# A nanobody against a DUF7674 protein, side chain by side chain

On a loop of the DUF7674 domain-containing protein from Alteromonadales sits a phenylalanine around which our starting nanobody gathers much of its CDR3 loop. Isoleucine, tyrosine and glutamate all rest against this one residue.

Target sequence: MSKIVIRRFLKDITQHFPEAVPLMEQHEKWAYTSRFEAFSELTNQAFNSGDIDKAIAYLNYMSDKFESASGIEAEYIDVYYVEHLFFSCTTQGIDLGWSLVPKNLQQLYINFHGLAPNKKL

Starting nanobody: QVQLVESGGGLVQAGGSLRLSCAASGIDVSKYTMAWYRQDPGKQRALVARINVGGKPNYDDSVKGRFTISRDNAKNTVHLQMNSLKPEDTAVYYCNAIDYLRGLEYWGQGTQVTVSS

Predicted complex (target, then binder):
Amino acid sequence: MSKIVIRRFLKDITQHFPEAVPLMEQHEKWAYTSRFEAFSELTNQAFNSGDIDKAIAYLNYMSDKFESASGIEAEYIDVYYVEHLFFSCTTQGIDLGWSLVPKNLQQLYINFHGLAPNKKL
Amino acid sequence: QVQLVESGGGLVQAGGSLRLSCAASGIDVSKYTMAWYRQDPGKQRALVARINVGGKPNYDDSVKGRFTISRDNAKNTVHLQMNSLKPEDTAVYYCNAIDYLRGLEYWGQGTQVTVSS
């Protein structure tokens, strides 16, 4: 069941990164996509605040998960994590964060957006 | 300037259907990622369905198989066909438009959907 797989993924995120819980809990339990996107927002917050250690930890976690992902897990990483990276980030957050993004996630980002975030108009 | 206006909400019995419409002005819906969100009391808005510029839809798992998002470029509108409605679908539904390249986001005023048992 796709619901069971994503529910376990969300739980694994919160076990590794308990600081994601407050953002995820702003959404109903059934809202898996929004709760997953909350982790992307947490990553964007780390970029904007200059918290390099947290940003790297979040990105490496998702990069590693993508390498072993099933179909629905890969979709969630692509659509609900990577697509929303850098949305509403400051210029400083973008400049800091892009070089920290592992190559596999950078490719997903460029495949969707057409260019790196620091090349946007 | 940019305006998103939702319509089609209302009261419906469980198992019934509704079709929400979002009329856009000031933007070309074909150039935006368009979405429907819902808001429950005391919670942040949660994604229901999204349709990207290329026309690929994505759905929250709670609505897959029941809801269909579509875009009508000629009328500059986006729709959400809501079938097999449940009381748990009761919420205010919002139309959303995102331009990822420019970091722009627009919201409609919302339309109430109420599903009675």
């Amino acid at each position: 069941m796709s619901k069971i797989v994503i529910r376990r993924f969300l739980k694994d995120i919160t076990q590794h990164f308990p600081e994601a819980v407050p953002l995820m809990e702003q959404h109903e339990k059934w809202a898996y996509t929004s709760r997953f996107e909350a982790f992307s927002e947490l990553t964007n917050q780390a970029f904007n605040s200059g918290d390099i250690d947290k940003a790297i930890a979040y990105l490496n976690y998702m990069s590693d998960k993508f390498e072993s992902a099933s179909g629905i897990e890969a979709e969630y990483i692509d659509v609900y994590y990577v697509e929303h990276l850098f949305f509403s980030c400051t210029t400083q957050g973008i400049d800091l964060g892009w070089s920290l993004v592992p190559k596999n996630l950078q490719q997903l980002y460029i495949n969707f957006h057409g260019l790196a975030p620091n090349k946007k108009l | 300037q940019v305006q998103l206006v939702e319509s089609g909400g209302g009261l419906v019995q469980a198992g019934g259907s509704l079709r929400l419409s979002c009329a856009a002005s000031g933007i070309d819906v074909s150039k935006y990622t368009m979405a429907w969100y819902r808001q429950d009391p005391g919670k942040q808005r949660a994604l229901v369905a999204r349709i990207n510029v290329g026309g690929k839809p994505n759905y929250d798992d709670s609505v897959k198989g029941r809801f269909t998002i579509s875009r009508d470029n000629a009328k500059n509108t986006v729709h959400l066909q809501m079938n097999s409605l449940k009381p748990e679908d009761t919420a205010v539904y919002y139309c959303n438009a995102i331009d990822y390249l420019r970091g722009l986001e627009y919201w409609g005023q919302g339309t109430q959907v109420t599903v009675s048992s």

Numbering runs sequentially along each chain, not by an antibody scheme. Every binding verdict here comes from scoring predicted structures, so neither contacts nor outcomes are measured.

That phenylalanine is the target's Phe87. Elsewhere, the binder's CDR2 reaches target Glu37, while its framework lies against the stretch from Glu25 to Ser34. Each design mutates the current lead, the best sequence so far.

## The CDR3 tip and the CDR2 flank

Does binding drop with Y100Q and L101Y together?

Prediction: Yes, sharply. In the current lead, binder Tyr100 nestles against target Phe87, Phe112 and His113, while binder Leu101 meets target Leu115. Glutamine removes a ring from an aromatic patch, and tyrosine adds bulk next door. Either could be responsible, and the variant has no reliable pose to inspect.

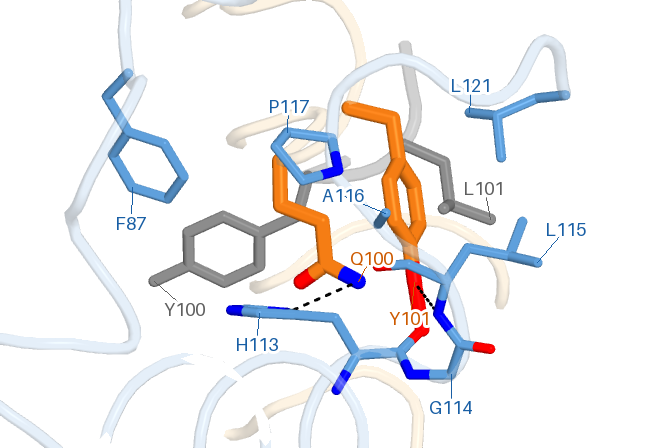
Y100Q and L101Y, with old side chains in gray, new ones in orange, and target residues including Phe87, His113 and Leu115 in blue. Throughout, dashed lines are the polar contacts of just the one model drawn; the description keeps to bonds found in a majority of the models.

How does a design with Y59D and L101D compare with the current lead?

Prediction: It binds far more weakly. Tyr59 in the binder's CDR2 only grazes target Thr33 and Tyr80, and Leu101 makes a hydrophobic contact. Both become short and negatively charged, and the complex no longer models convincingly. This design cannot separate their effects.

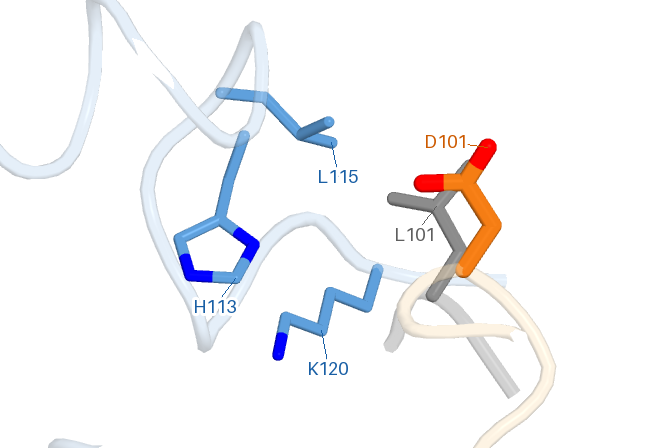
L101D overlaid on the earlier pose, beside target His113, Leu115 and Lys120.

Where does I98M land relative to the current lead?

Prediction: Far below it. Binder Ile98 presses against target Phe87, whereas the methionine variant has no dependable placement. Both side chains are hydrophobic, which suggests that isoleucine's compact, branched shape matters here.

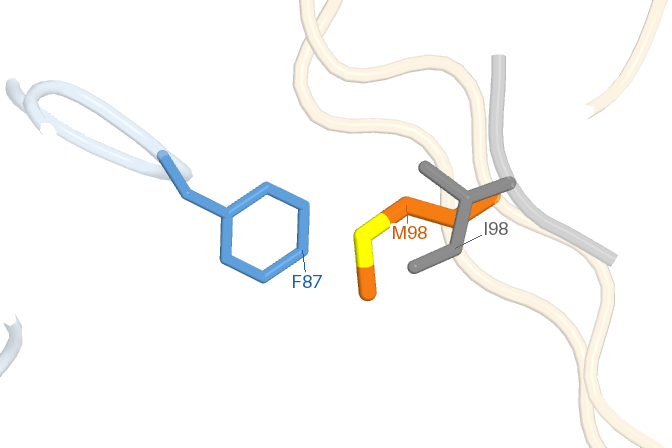
I98M next to target Phe87.

With R50T and Y100S, would the binder hold the target more firmly?

Prediction: No, much less firmly. Binder Arg50 forms a salt bridge with target Glu37, which neutral threonine cannot reproduce, and serine offers little of Tyr100's packing surface. Either loss might explain why no clear binding arrangement emerges.

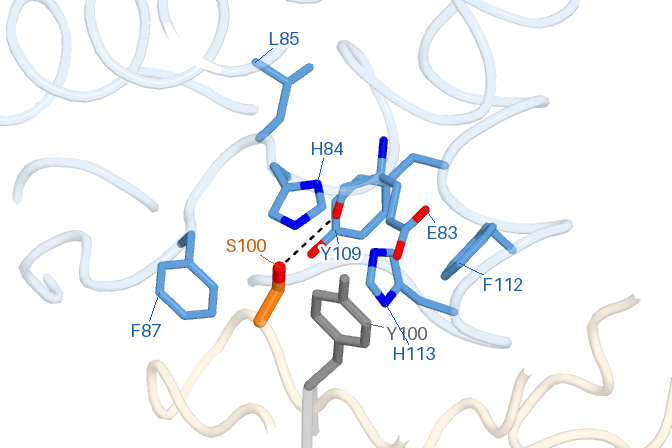
Y100S among target residues including His84, Phe87, Phe112 and His113.

What's the binding verdict on N52L with G103N?

Prediction: Unfavorable, with much weaker binding. Binder Asn52 just brushes target Phe112, as binder Gly103 does target Phe87. Such light contacts do not explain so large a fall, and the new side chains cannot be placed with confidence.

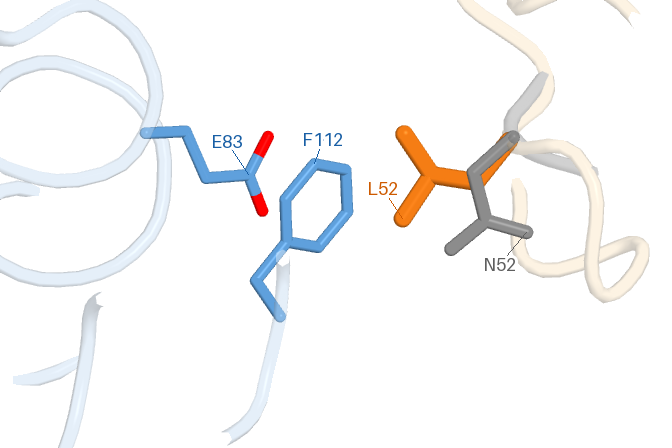
N52L overlaid on the earlier pose, near target Glu83 and Phe112.

Take Y100D alone: does binding fall?

Prediction: Yes, steeply. This isolates binder position 100, and the variant finds no trustworthy fit. Aspartate is small and costly to pull out of water, so it is probably a poor substitute for a ring lying against target Phe87, Phe112 and His113.

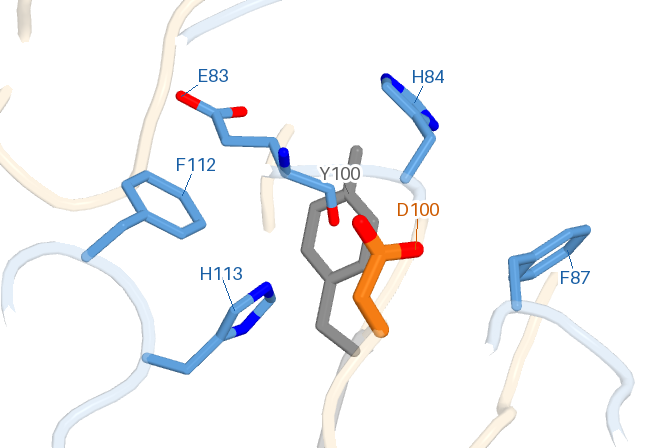
Y100D with target Glu83, His84, Phe87, Phe112 and His113.

## The CDR2 edge and the hydrophobic patch

How well does the binder do with R50F and N58G?

Prediction: It binds far more weakly than the current lead. Phenylalanine cannot replace Arg50's charge pairing with target Glu37. Binder Asn58 skims target Glu75, Val79 and Tyr80, and glycine there may loosen the backbone. With both changed and the pose uncertain, neither can be singled out.

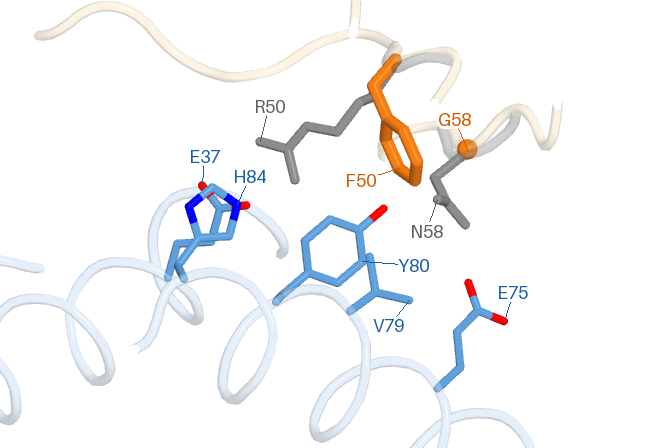
R50F and N58G overlaid on the earlier pose, with target Glu37, Glu75, Val79, Tyr80 and His84.

Where does L101D land on its own?

Prediction: Well below the current lead. Binder Leu101 leans on target Leu115, and a carboxylate likely suits that oily neighbor poorly, though the new contacts are unresolved. The aspartate is thus damaging even without Y59D.

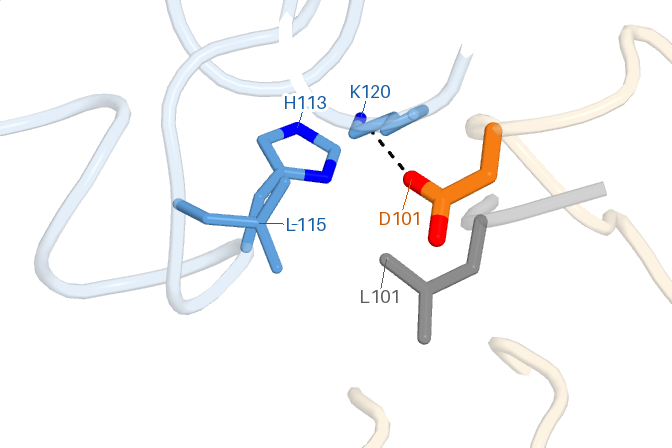
L101D near target His113, Leu115 and Lys120.

Would N58Y give the binder a firmer grip?

Prediction: No, a much looser one. Binder Asn58 has only glancing contact with the target helix bearing Val79 and Tyr80, and the tyrosine variant yields no reliable complex. The ring may be too large for this edge, but the contacts do not establish that.

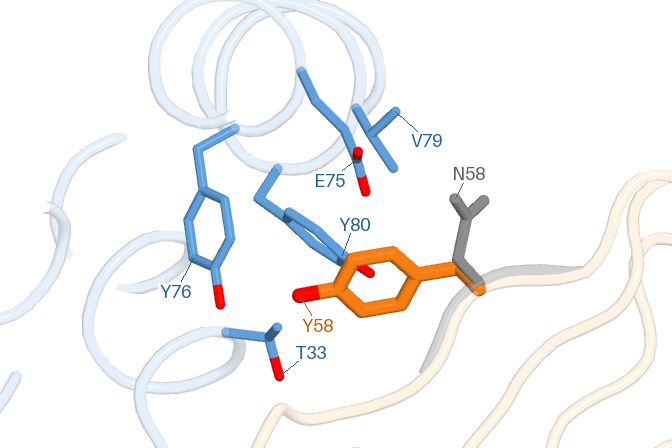
N58Y overlaid on the earlier pose, with target Thr33, Glu75, Tyr76, Val79 and Tyr80.

What's the verdict on N58D plus Y100R?

Prediction: Strongly unfavorable for binding. In the lead's geometry, aspartate would bring a negative charge near target Glu75, and arginine would put a flexible, charged chain where a ring meets target Phe87. Both are plausible liabilities, although the variant's own geometry is unsettled.

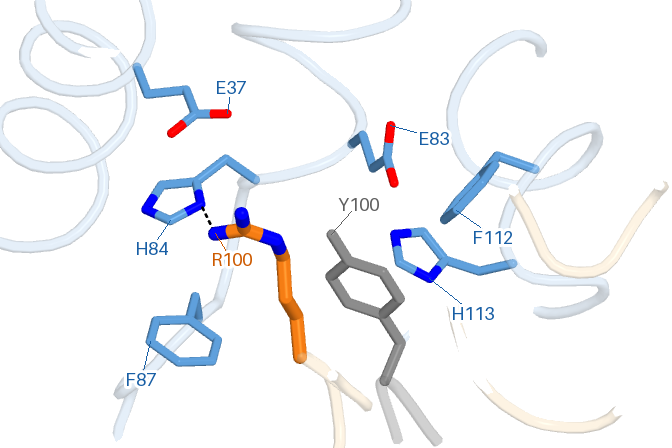
Y100R among target residues including Glu83, His84, Phe87 and Phe112.

Does Y100G weaken binding?

Prediction: Yes, severely. Glycine removes the side chain that rests on target Phe87, Phe112 and His113, leaving no convincing pose. Since it adds no charge, lost packing is the simplest explanation covering both this result and Y100D.

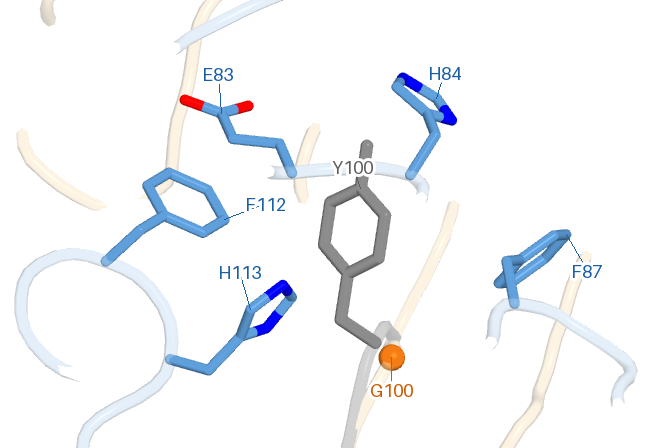
Y100G overlaid on the earlier pose, with target residues including Phe87, Phe112 and His113.

How does N58M compare with the current lead?

Prediction: It binds much more weakly. Like tyrosine, methionine is larger and less polar than asparagine, and it too leaves the docking uncertain. Binder Asn58 may help shape CDR2, since its faint target contacts hardly account for this sensitivity.

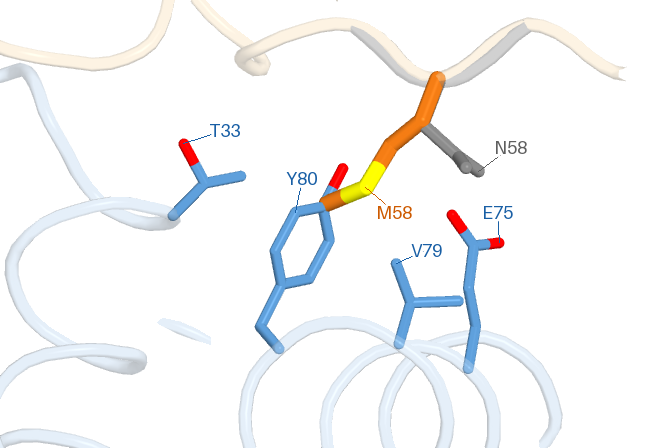
N58M overlaid on the earlier pose, near target Thr33, Glu75, Val79 and Tyr80.

## Along the target from Glu83 to Cys89

Where does K56R with Y100F land relative to the current lead, still the starting nanobody?

Prediction: Above it. Binder Phe100 keeps the packing against target Phe87, Phe112 and His113, adds His84, and makes a backbone hydrogen bond to target Lys120. Shedding the hydroxyl may let the ring settle more comfortably. Neither lysine nor arginine at binder position 56 makes a consistent target contact in this comparison, but the gain belongs to the pair. Both mutations carry forward.

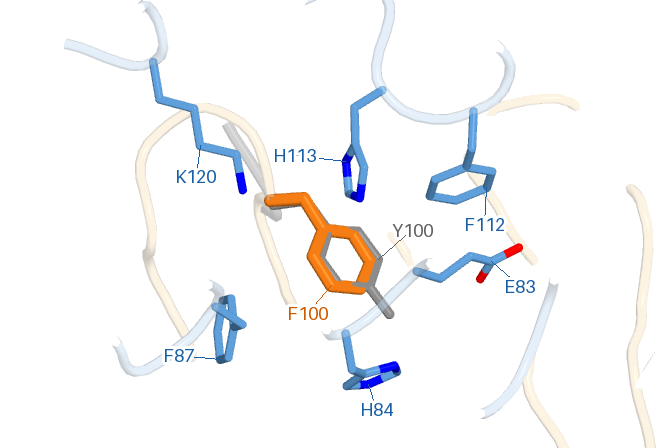
Y100F with target Glu83, His84, Phe87, Phe112, His113 and Lys120.

With G103Q added, would the binder hold on more firmly?

Prediction: Yes, more firmly. Where binder Gly103 scarcely reaches target Phe87, glutamine lies against Phe87 and Ser88 and hydrogen bonds to the backbone of Ser88 and Cys89. Loops often leave backbone groups free for bonding, and glutamine appears long enough to deliver its amide to them. G103Q joins the current lead.

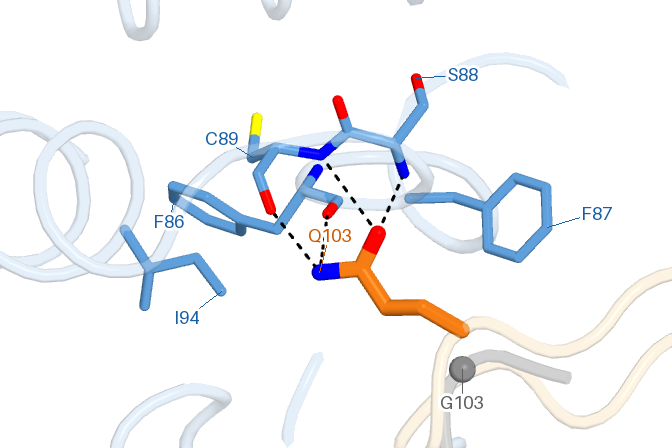
G103Q beside target Phe86, Phe87, Ser88, Cys89 and Ile94.

What's the binding verdict on R56H?

Prediction: Unfavorable, with weaker binding. In the current lead's model, binder Arg56 now forms a salt bridge with target Glu83. Histidine, shorter and mostly neutral, keeps no lasting contact with the target. Losing that charge pair is the likely cost, and arginine stays.

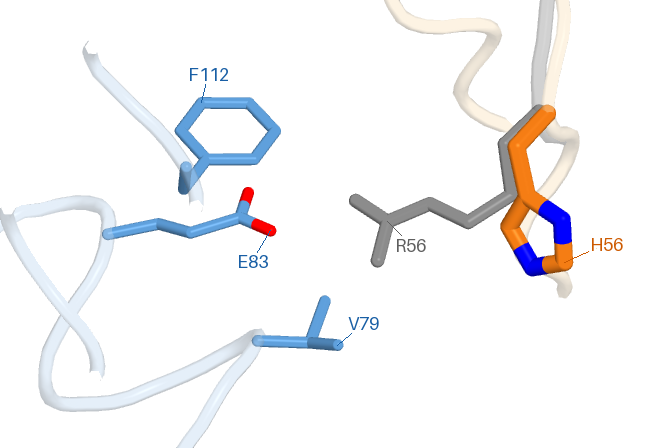
R56H near target Val79, Glu83 and Phe112.

Consider F100R: does binding drop?

Prediction: Yes, by a wide margin. Binder Arg100 still touches target His84, Phe87 and His113, and it reaches Glu83, hydrogen bonding to that residue's backbone and to His84. However, the packing against target Phe112 disappears, as does a hydrogen bond from binder Arg50 to His84. The new polar bonds apparently cannot repay the loss of the ring and the disturbance nearby, so phenylalanine stays.

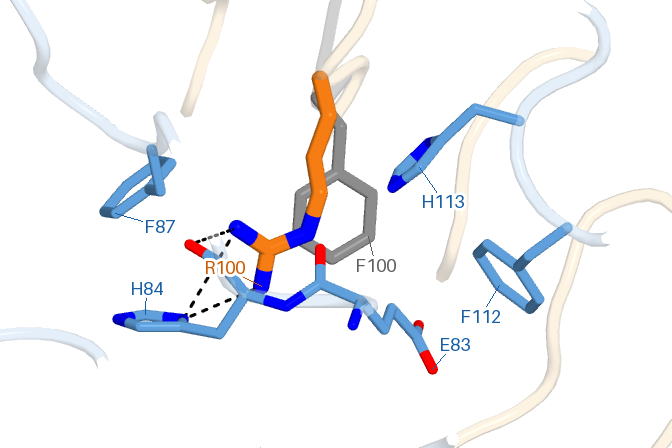
F100R with target Glu83, His84, Phe87, Phe112 and His113.

## The whole interface

The best design overall carries K56R, Y100F and G103Q, and is predicted to bind far better than the starting nanobody.

Final sequence: QVQLVESGGGLVQAGGSLRLSCAASGIDVSKYTMAWYRQDPGKQRALVARINVGGRPNYDDSVKGRFTISRDNAKNTVHLQMNSLKPEDTAVYYCNAIDFLRQLEYWGQGTQVTVSS

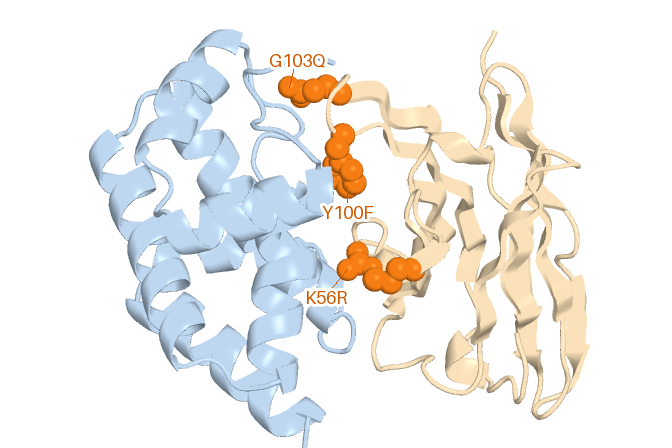
The whole final complex, with the target pale blue, the binder pale orange, and the K56R, Y100F and G103Q side chains as orange spheres.

The predictions favor an aromatic ring at binder position 100, facing target Phe87, Phe112 and His113. The best design uses phenylalanine, although its advantage over tyrosine is seen only alongside K56R. Around the ring, they favor branched Ile98 on target Phe87, hydrophobic Leu101 on target Leu115, and Gln103 bonding to the backbone of target Ser88 and Cys89.

In CDR2, they favor long, positive side chains: Arg56 for target Glu83 and probably Arg50, never mutated alone, for target Glu37. The binder's framework also carries part of the modelled interface, with Arg38 and Asp60 on target Trp30 and Gln44 pairing backbones with target Gln26, but its preferences are untested.

The changes to avoid, on these predictions, are a small or charged residue at binder position 100, aspartate at 101, methionine at 98 and histidine at 56. Position 58 is best left as asparagine, since bulkier replacements fare badly even though it hardly meets the target.